A binder at this site had to satisfy an exposed strand edge, with backbone groups available for hydrogen bonding, while also fitting the mixture of nonpolar, polar and charged side chains around it. The target was an HTH asnC-type domain-containing protein.

Target sequence: MLDQKDHLLLKLLQDNSRISASEAGKELELSVPAASERIKKLLDGGYIKKFTVQLDSKKLGLDLTAFISVDSASSSHYKDIIVQSKKNNSVLECHSVTGEGSHLMKIRVQNSSKLESLLKEIQGWPGVVRTHTWVVLSTFKESIKLNIEMKD

Starting minibinder, 76 residues: MRRRRRRDEWMVLVYDRDGRRATLIFQDGNKMAEFHFQLSDDPEDLKKALKFLKDLPKDYGVDDVEIEDEDRRRRR

Predicted structure:
């Protein structure tokens, strides 16, 4: 069970994952070894999945984001769709969802020509018969931060 | 790599005047790709949507896009 200092530490790390154990210790009123031990326990406990970076896709030439829903001929192909989505690096997310279609993917590519090439690949996956694509025109919010409520 | 267009490939643009929506449908044999567009009141997003509607047929190698409204399509 997470205590108040664990919640504050997770909040600090979500704002800046490069915060040092020294800086975290100062904020948490802990020694450096105590702050470092808490970070390690949060990693070992699976509360922190990994440390990574968030890149600006437009500055890197990945100007097109889209959501693709996939219709499969039967549920026997669902595992194949998942495996193929994990192999393709243009696919950022793949979800089994309620509603029409079997899976909803978030993808990011350079442009509409690359989107067409990606869709040809996806439609070649076993069982895929129809795709539905929503091309993102503008992104007004994109965040991975979780709202972690603190206990008193 | 050179993209090849087959004789059973076709593209249709279906629009809904009241909802200001358009769906571009590409058919390749028994496979179908639908692209769903909201024709936004925001001028910048509208320009982007219209650019995609212009660019996607070219990317698919389709020179001739059939245009239908939703009401006419239902009556068939």
């Amino acid at each position: 069970m997470l205590d108040q200092k664990d919640h504050l530490l997770l909040k600090l790390l979500q704002d800046n994952s490069r915060i040092s154990a020294s800086e975290a210790g100062k904020e948490l009123e802990l020694s450096v070894p105590a702050a470092s031990e808490r970070i390690k326990k949060l990693l070992d406990g699976g509360y922190i999945k990994k440390f990574t970076v968030q890149l600006d896709s437009k500055k890197l030439g990945l100007d097109l984001t889209a959501f693709i829903s996939v219709d499969s001929a039967s549920s026997s192909h669902y595992k194949d769709i998942i495996v193929q989505s994990k192999k393709n690096n243009s696919v950022l997310e793949c979800h089994s969802v309620t509603g029409e279609g079997s899976h909803l993917m978030k993808i990011r590519v350079q442009n509409s020509s690359k989107l067409e090439s990606l869709l040809k690949e996806i439609q070649g996956w076993p069982g895929v018969v129809r795709t539905h694509t929503w091309v993102v025109l503008s992104t007004f919010k994109e965040s991975i931060k979780l709202n972690i409520e603190m206990k008193d | 790599m050179r993209r090849r267009r087959r004789r059973d490939e076709w593209m249709v643009l279906v629009y809904d005047r009241d909802g200001r929506r358009a769906t571009l449908i590409f058919q390749d044999g028994n496979k179908m790709a639908e692209f769903h567009f909201q024709l936004s009141d925001d001028p910048e997003d509208l320009k982007k949507a219209l650019k995609f509607l212009k660019d996607l047929p070219k990317d698919y190698g389709v020179d001739d896009v059939e245009i239908e409204d939703e009401d006419r399509r239902r009556r068939r």

All structures and binding effects described here came from a computer model, and none was measured.

In the starting complex, the binder's third strand ran along the target strand, with binder M32, E34 and H36 making backbone hydrogen bonds to target V129, T131 and T133. The binder's first helix reached from target L137 and S138, in a loop, to target S112, S113 and E116, in a helix. Each trial was compared with the parent, meaning the best design up to that point.

Trial 1, M32->Q, made no appreciable difference to the calculation. The methionine, on the binder's third strand, had rested against target R130, and glutamine hydrogen-bonded to that arginine instead. The backbone bonds to target Q123, V129 and T131 survived, which suggested that a nonpolar or a polar contact could serve here while the strands stayed paired. The parent kept M32.

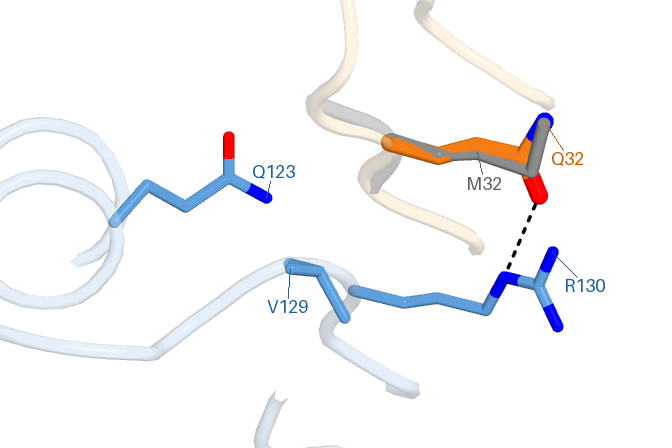
Binder M32->Q with target Q123, V129 and R130, showing the old side chain in gray, the new one in orange and the target residues in blue. The close-ups each come from a single predicted structure, whose polar contacts are dashed; only those that persist from model to model count as bonds in the text.

In trial 2, K31->D was strongly disfavored and was dropped. The binder's lysine, also on the third strand, had lain against target Q123 and hydrogen-bonded to the backbone of Q123 and V128. With aspartate, the model could not place the binder reliably. A short, negative side chain probably could neither reach those backbone carbonyls nor donate hydrogen bonds to them.

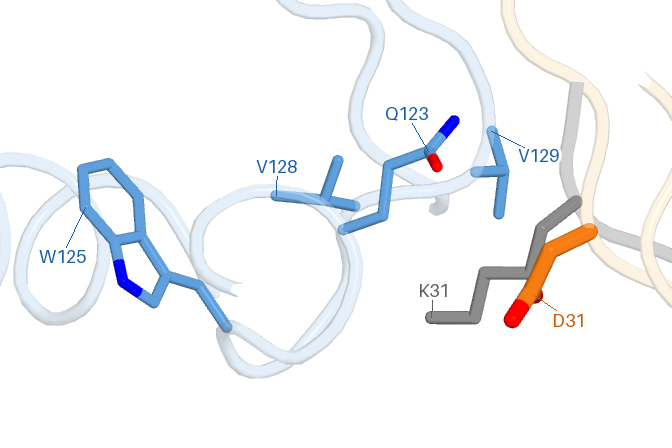
K31->D laid onto the parent's pose, with target Q123, W125, V128 and V129.

Trial 3 made the edit F35->V, which the calculation disfavored by a wide margin. The phenylalanine had extended from the binder's pairing strand to touch both L119 on the target helix and T133 on the target strand. No dependable arrangement emerged for the variant. Valine is nonpolar and suits strands, so the likely fault was that it was too small to fill this space. F35 stayed.

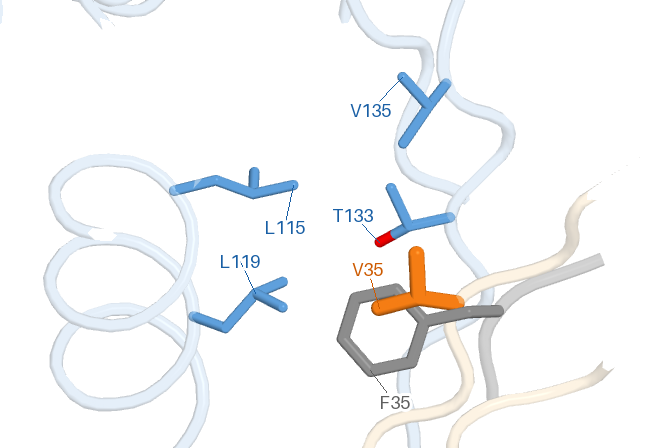
F35->V beside target L115, L119, T133 and V135.

E34->I + E68->L, in trial 4, was favored and became the parent. Binder E34 had formed a salt bridge with target R130 and a hydrogen bond with target H132. Isoleucine gave up both, but packed against the same side chains and preserved the backbone bonds to target T131 and T133. Its branched shape may have steadied the strand while covering their flat surfaces. Binder position 68, on the fourth strand, had no persistent contact with the target before or after, but the edits were not tested apart and neither could take sole credit.

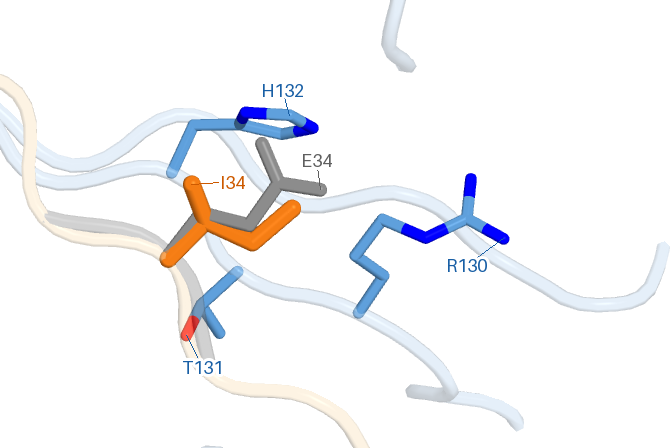
E34->I with target R130, T131 and H132.

Trial 5 combined M32->Q + D59->L and came out level with the parent. Binder Q32 added a hydrogen bond to target R130 while still leaning on it. On the binder's first helix, leucine lost the hydrogen bonds that D59 had made to target S112 and the backbone of S113, along with the contact to target E116, but stayed against both serines. Those bonds seemed dispensable, unless the two edits had offset each other. Neither was kept.

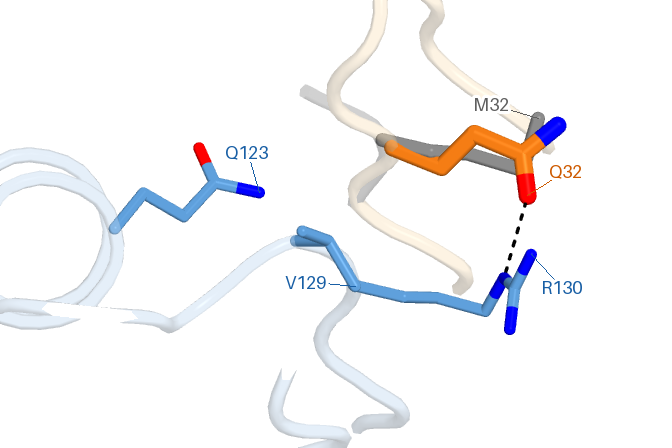
The M32->Q edit beside target Q123, V129 and R130.

In trial 6, D55->L + D59->N was neither favored nor disfavored, and the parent stood. Position 55 on the binder's first helix only grazed target S112, as either aspartate or leucine. Binder N59 retained the hydrogen bond to target S112 and the packing against S112, S113 and E116, though it lost the bond to the S113 backbone. This stretch of the binder apparently did not depend on its negative charges.

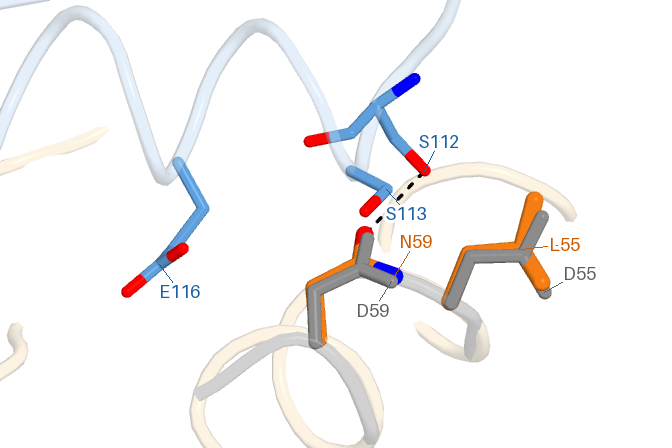
D55->L + D59->N with target S112, S113 and E116.

Trial 7 introduced A33->T, and the calculation favored it. The alanine, in the binder's pairing strand, had scarcely reached target Q123 and T131. Threonine packed against target L119 and hydrogen-bonded to Q123. Its methyl and hydroxyl groups plausibly matched that nonpolar and polar pair on the target helix, with little added bulk. As the only edit, it accounted for the predicted gain, and it was carried forward.

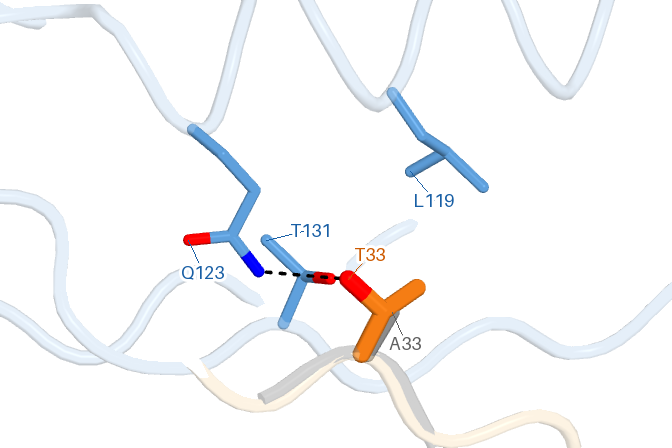
A33->T among target L119, Q123 and T131.

For trial 8, M32->I + T33->L was heavily disfavored and was discarded. Binder I32 reproduced the contacts of methionine. Binder L33 touched target L119 and Q123 but could not make threonine's hydrogen bond, and farther away binder F52 lost contact with target L137. The larger leucine may have shifted the way the binder sat, although a cost from branching at position 32 could not be excluded.

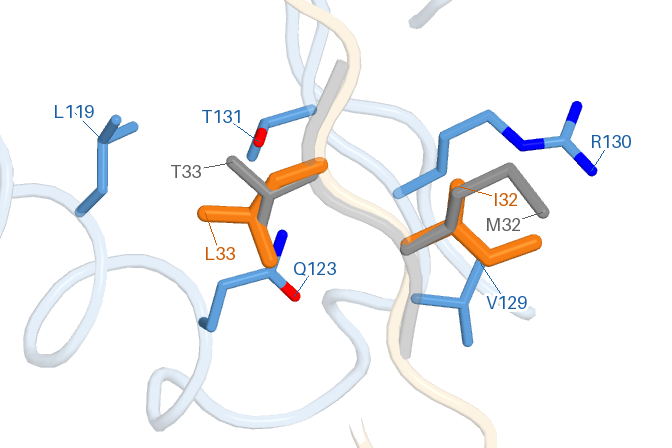
M32->I + T33->L with target L119, Q123, V129, R130 and T131.

Trial 9 paired M32->I + F52->E, which the calculation strongly disfavored. F52, on the binder's first helix, had sat among target L64, S112, V135 and L137, while binder M32 had lain against target R130. The variant gave no trustworthy complex in which to read new contacts. Putting a carboxylate against that largely nonpolar patch was a likely penalty, but the share due to I32 again remained unknown. The parent was unchanged.

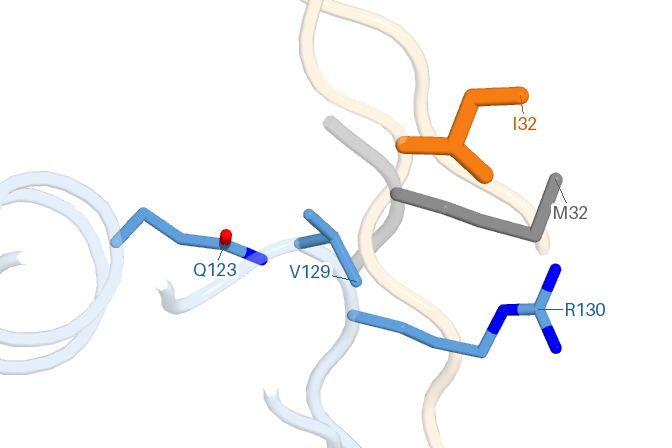
M32->I superimposed on the parent's pose, with target Q123, V129 and R130.

F35->Y + H36->D + K48->F, in trial 10, was sharply disfavored and was not retained. In the parent, binder F35 touched target L115, L119 and T133. Binder H36 lay against target H132 and W134 and hydrogen-bonded to H132, and binder K48, on the first helix, met target L137 and bonded to its backbone. The variant's position was too uncertain to interpret. A hydroxyl in a nonpolar space, the loss of the histidine ring and the loss of lysine's donor group were all possible causes.

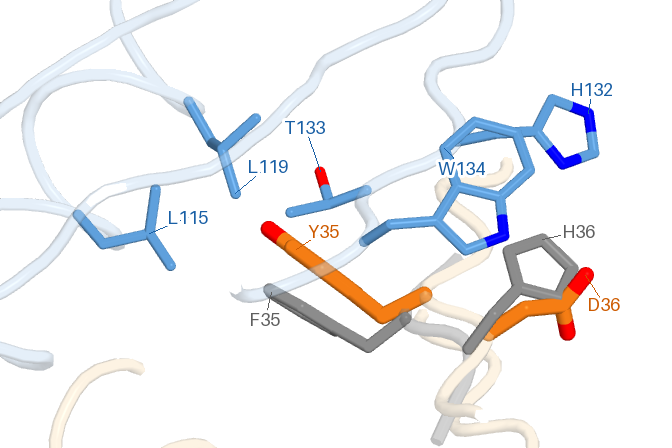
F35->Y + H36->D laid onto the parent's pose, with target L115, L119, H132, T133 and W134.

In trial 11, R5->P + F52->L + R73->Y was favored, and all three edits passed into the parent. Binder L52 touched only target V135, giving up phenylalanine's contacts with target L64, S112 and L137. Binder positions 5, in a loop, and 73, in the second helix, made no lasting target contact in either form. The contacts did not explain the gain, and no single edit could be credited. In this combination, at least, position 52 did not need an aromatic ring.

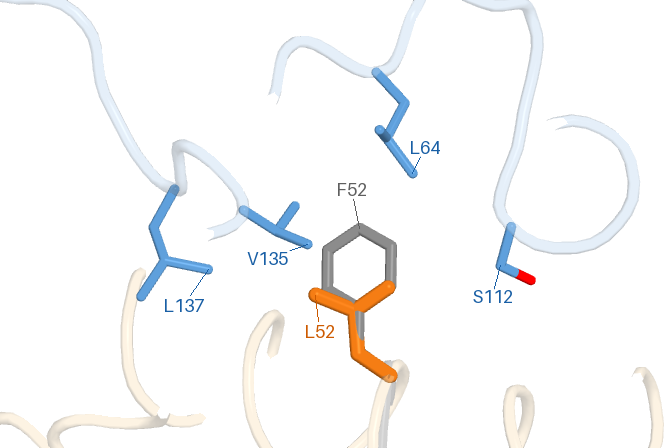
F52->L beside target L64, S112, V135 and L137.

Trial 12 applied M32->Q + D59->L to the new parent, and the calculation was indifferent. Binder Q32 again hydrogen-bonded to target R130. Binder L59 lacked aspartate's hydrogen bonds but packed against target S112, S113 and, this time, E116, while binder K31 picked up a contact with target V129. These exchanges brought no net predicted benefit, and the edits were set aside.

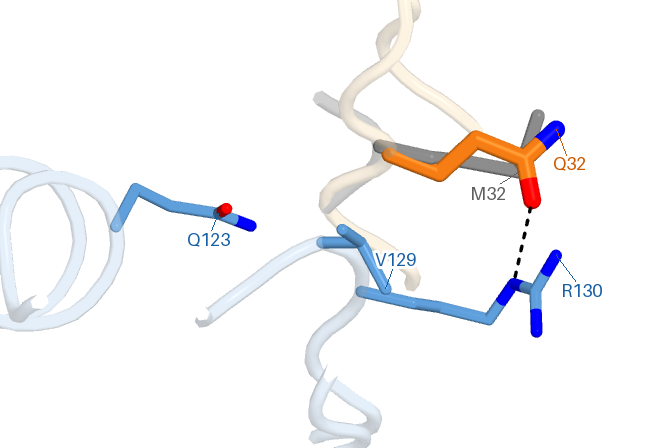
M32->Q shown with target Q123, V129 and R130.

With R4->Y + A49->S, trial 13 left the prediction about where it was, so the parent remained. Position 4, in a binder loop, had no stable contact with the target as arginine or tyrosine. Position 49, on the binder's first helix, merely brushed target L137 as alanine or serine. Both probably lay too far toward the margin for these edits to matter.

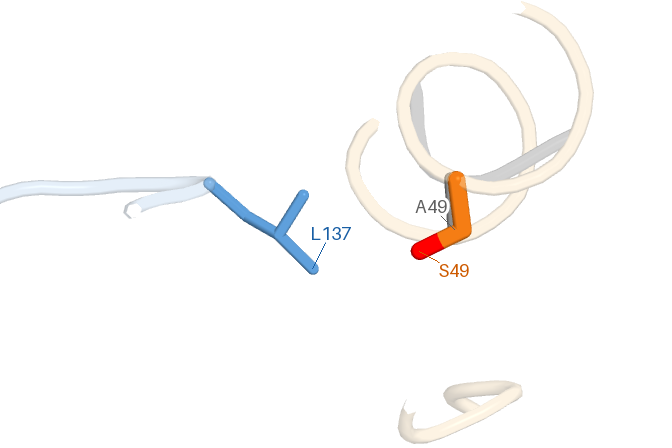
A49->S next to target L137.

Trial 14, D55->E, was neither favored nor disfavored. The longer side chain turned the binder's glancing contact with target S112 into a hydrogen bond. Such a bond at the rim of an interface may do little more than replace one to water, which would fit the earlier tolerance of leucine here. D55 was retained.

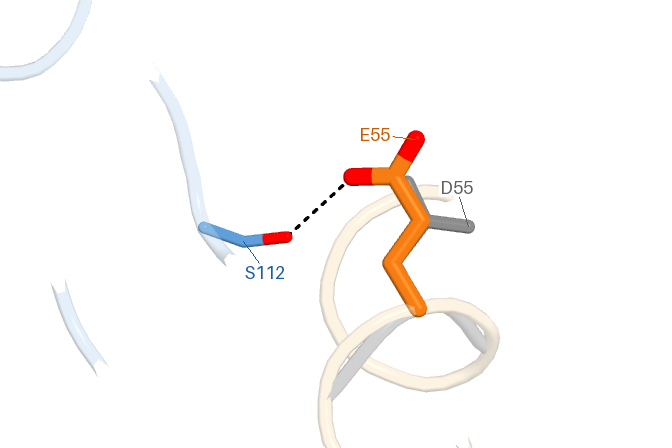
D55->E next to target S112.

In trial 15, M32->Q + A49->S + D59->L roughly tied with the parent and was not adopted. Binder Q32 bonded to target R130, binder S49 hardly met target L137, and binder L59 kept the packing against target S112, S113 and E116 without the hydrogen bonds. Binder K31 gained contact with target V129 but lost its packing against Q123 and its bond to the V128 backbone. The lysine thus seemed able to rearrange at little cost, in contrast to its replacement by aspartate.

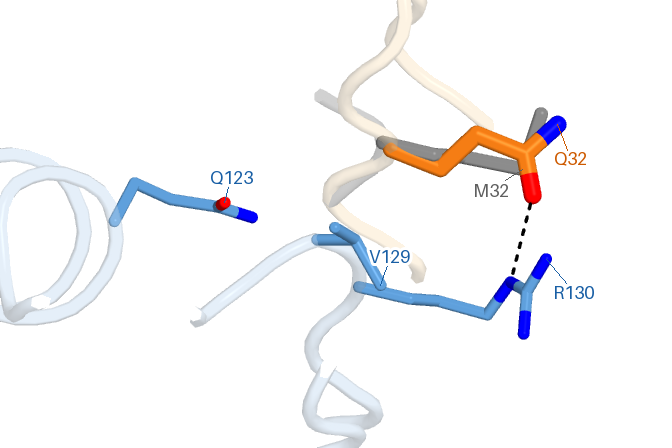
The M32->Q edit with target Q123, V129 and R130.

Trial 16 tested F35->E, which was strongly disfavored and was dropped. The edit removed the binder ring that had packed against target L119 and T133, and the model found no convincing placement for the variant. Glutamate probably both filled the space poorly and paid a price for shedding water beside the target's leucine.

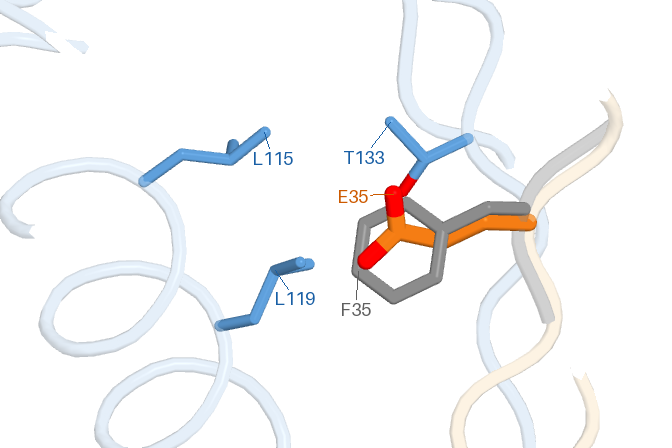
F35->E overlaid on the parent's pose, with target L115, L119 and T133.

I34->T + F35->Q, in trial 17, was disfavored by a large margin, leaving the parent in place. Binder I34 had covered target R130 and H132, and binder F35 had covered target L119 and T133. With both made polar, the complex could not be modelled with confidence. Loss of the ring might have sufficed, given the results for valine and glutamate, but the effect of threonine was not isolated.

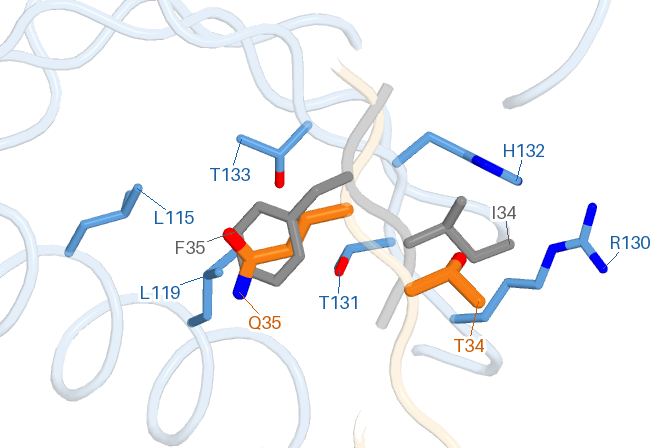
I34->T + F35->Q with target L115, L119, R130, T131, H132 and T133.

Trial 18 made A49->S + D63->K, and the calculation showed no preference. Binder S49, like alanine, only skimmed target L137. Binder position 63, in a loop, held no consistent target contact with either charge, which probably explained why the reversal was tolerated. Neither edit was carried forward.

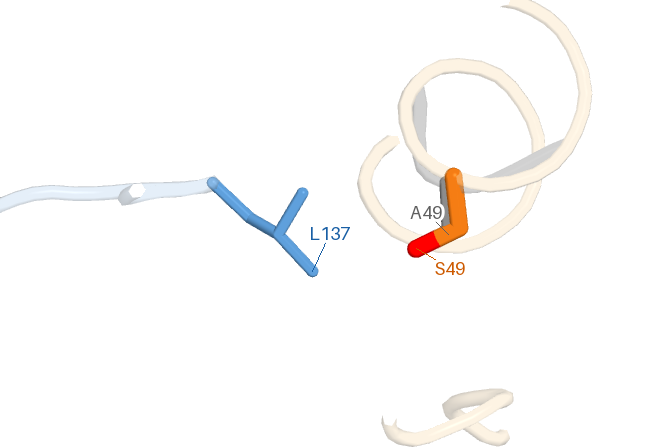
The A49->S edit beside target L137.

The best design overall was the parent established in trial 11, which carried R5->P + A33->T + E34->I + F52->L + E68->L + R73->Y. The calculation favored it strongly over the starting design and predicted its interface with confidence.

Final sequence: MRRRPRRDEWMVLVYDRDGRRATLIFQDGNKMTIFHFQLSDDPEDLKKALKLLKDLPKDYGVDDVEILDEDRYRRR

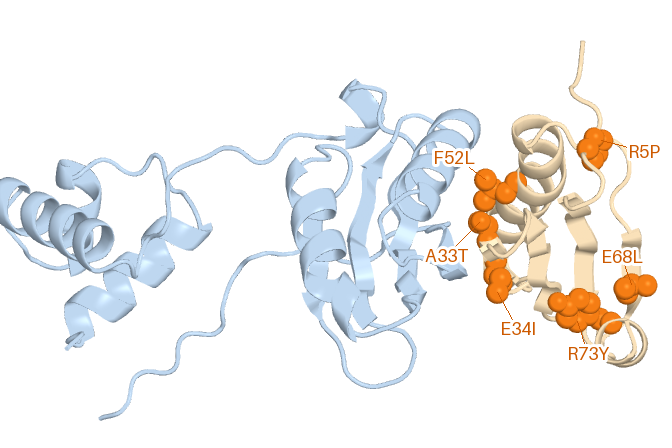
The whole final complex, with the target in pale blue, the binder in pale orange and the side chains that differ from the start as orange spheres.

For this target, the predictions favored a binder strand paired through the backbone of positions 32, 34 and 36 with target V129, T131 and T133. Single edits gave the clearest side-chain preferences: a long, positive hydrogen-bond donor at binder 31 for the backbone of target Q123 and V128, a compact threonine at 33 for target L119 and Q123, and phenylalanine at 35 between target L119 and T133. Binder 32 accepted methionine or glutamine. Isoleucine at binder 34, over target R130 and H132, and histidine at binder 36, against target H132 and W134, belonged to the favored design but were tested only in combinations.

On the binder's first helix, the favored designs had a nonpolar residue at 52 facing target V135, with binder D45 and K48 against target L137, although D45 was never varied. Binder positions 49, 55 and 59 tolerated the substitutions tried without predicted gain. The predictions argued most directly against aspartate at binder 31 and a small or charged replacement for F35. Less certainly, because the edits came in groups, they also argued against isoleucine at 32, leucine at 33, polar replacements at 34 or 35, phenylalanine at 48, and acidic side chains at 36 or 52.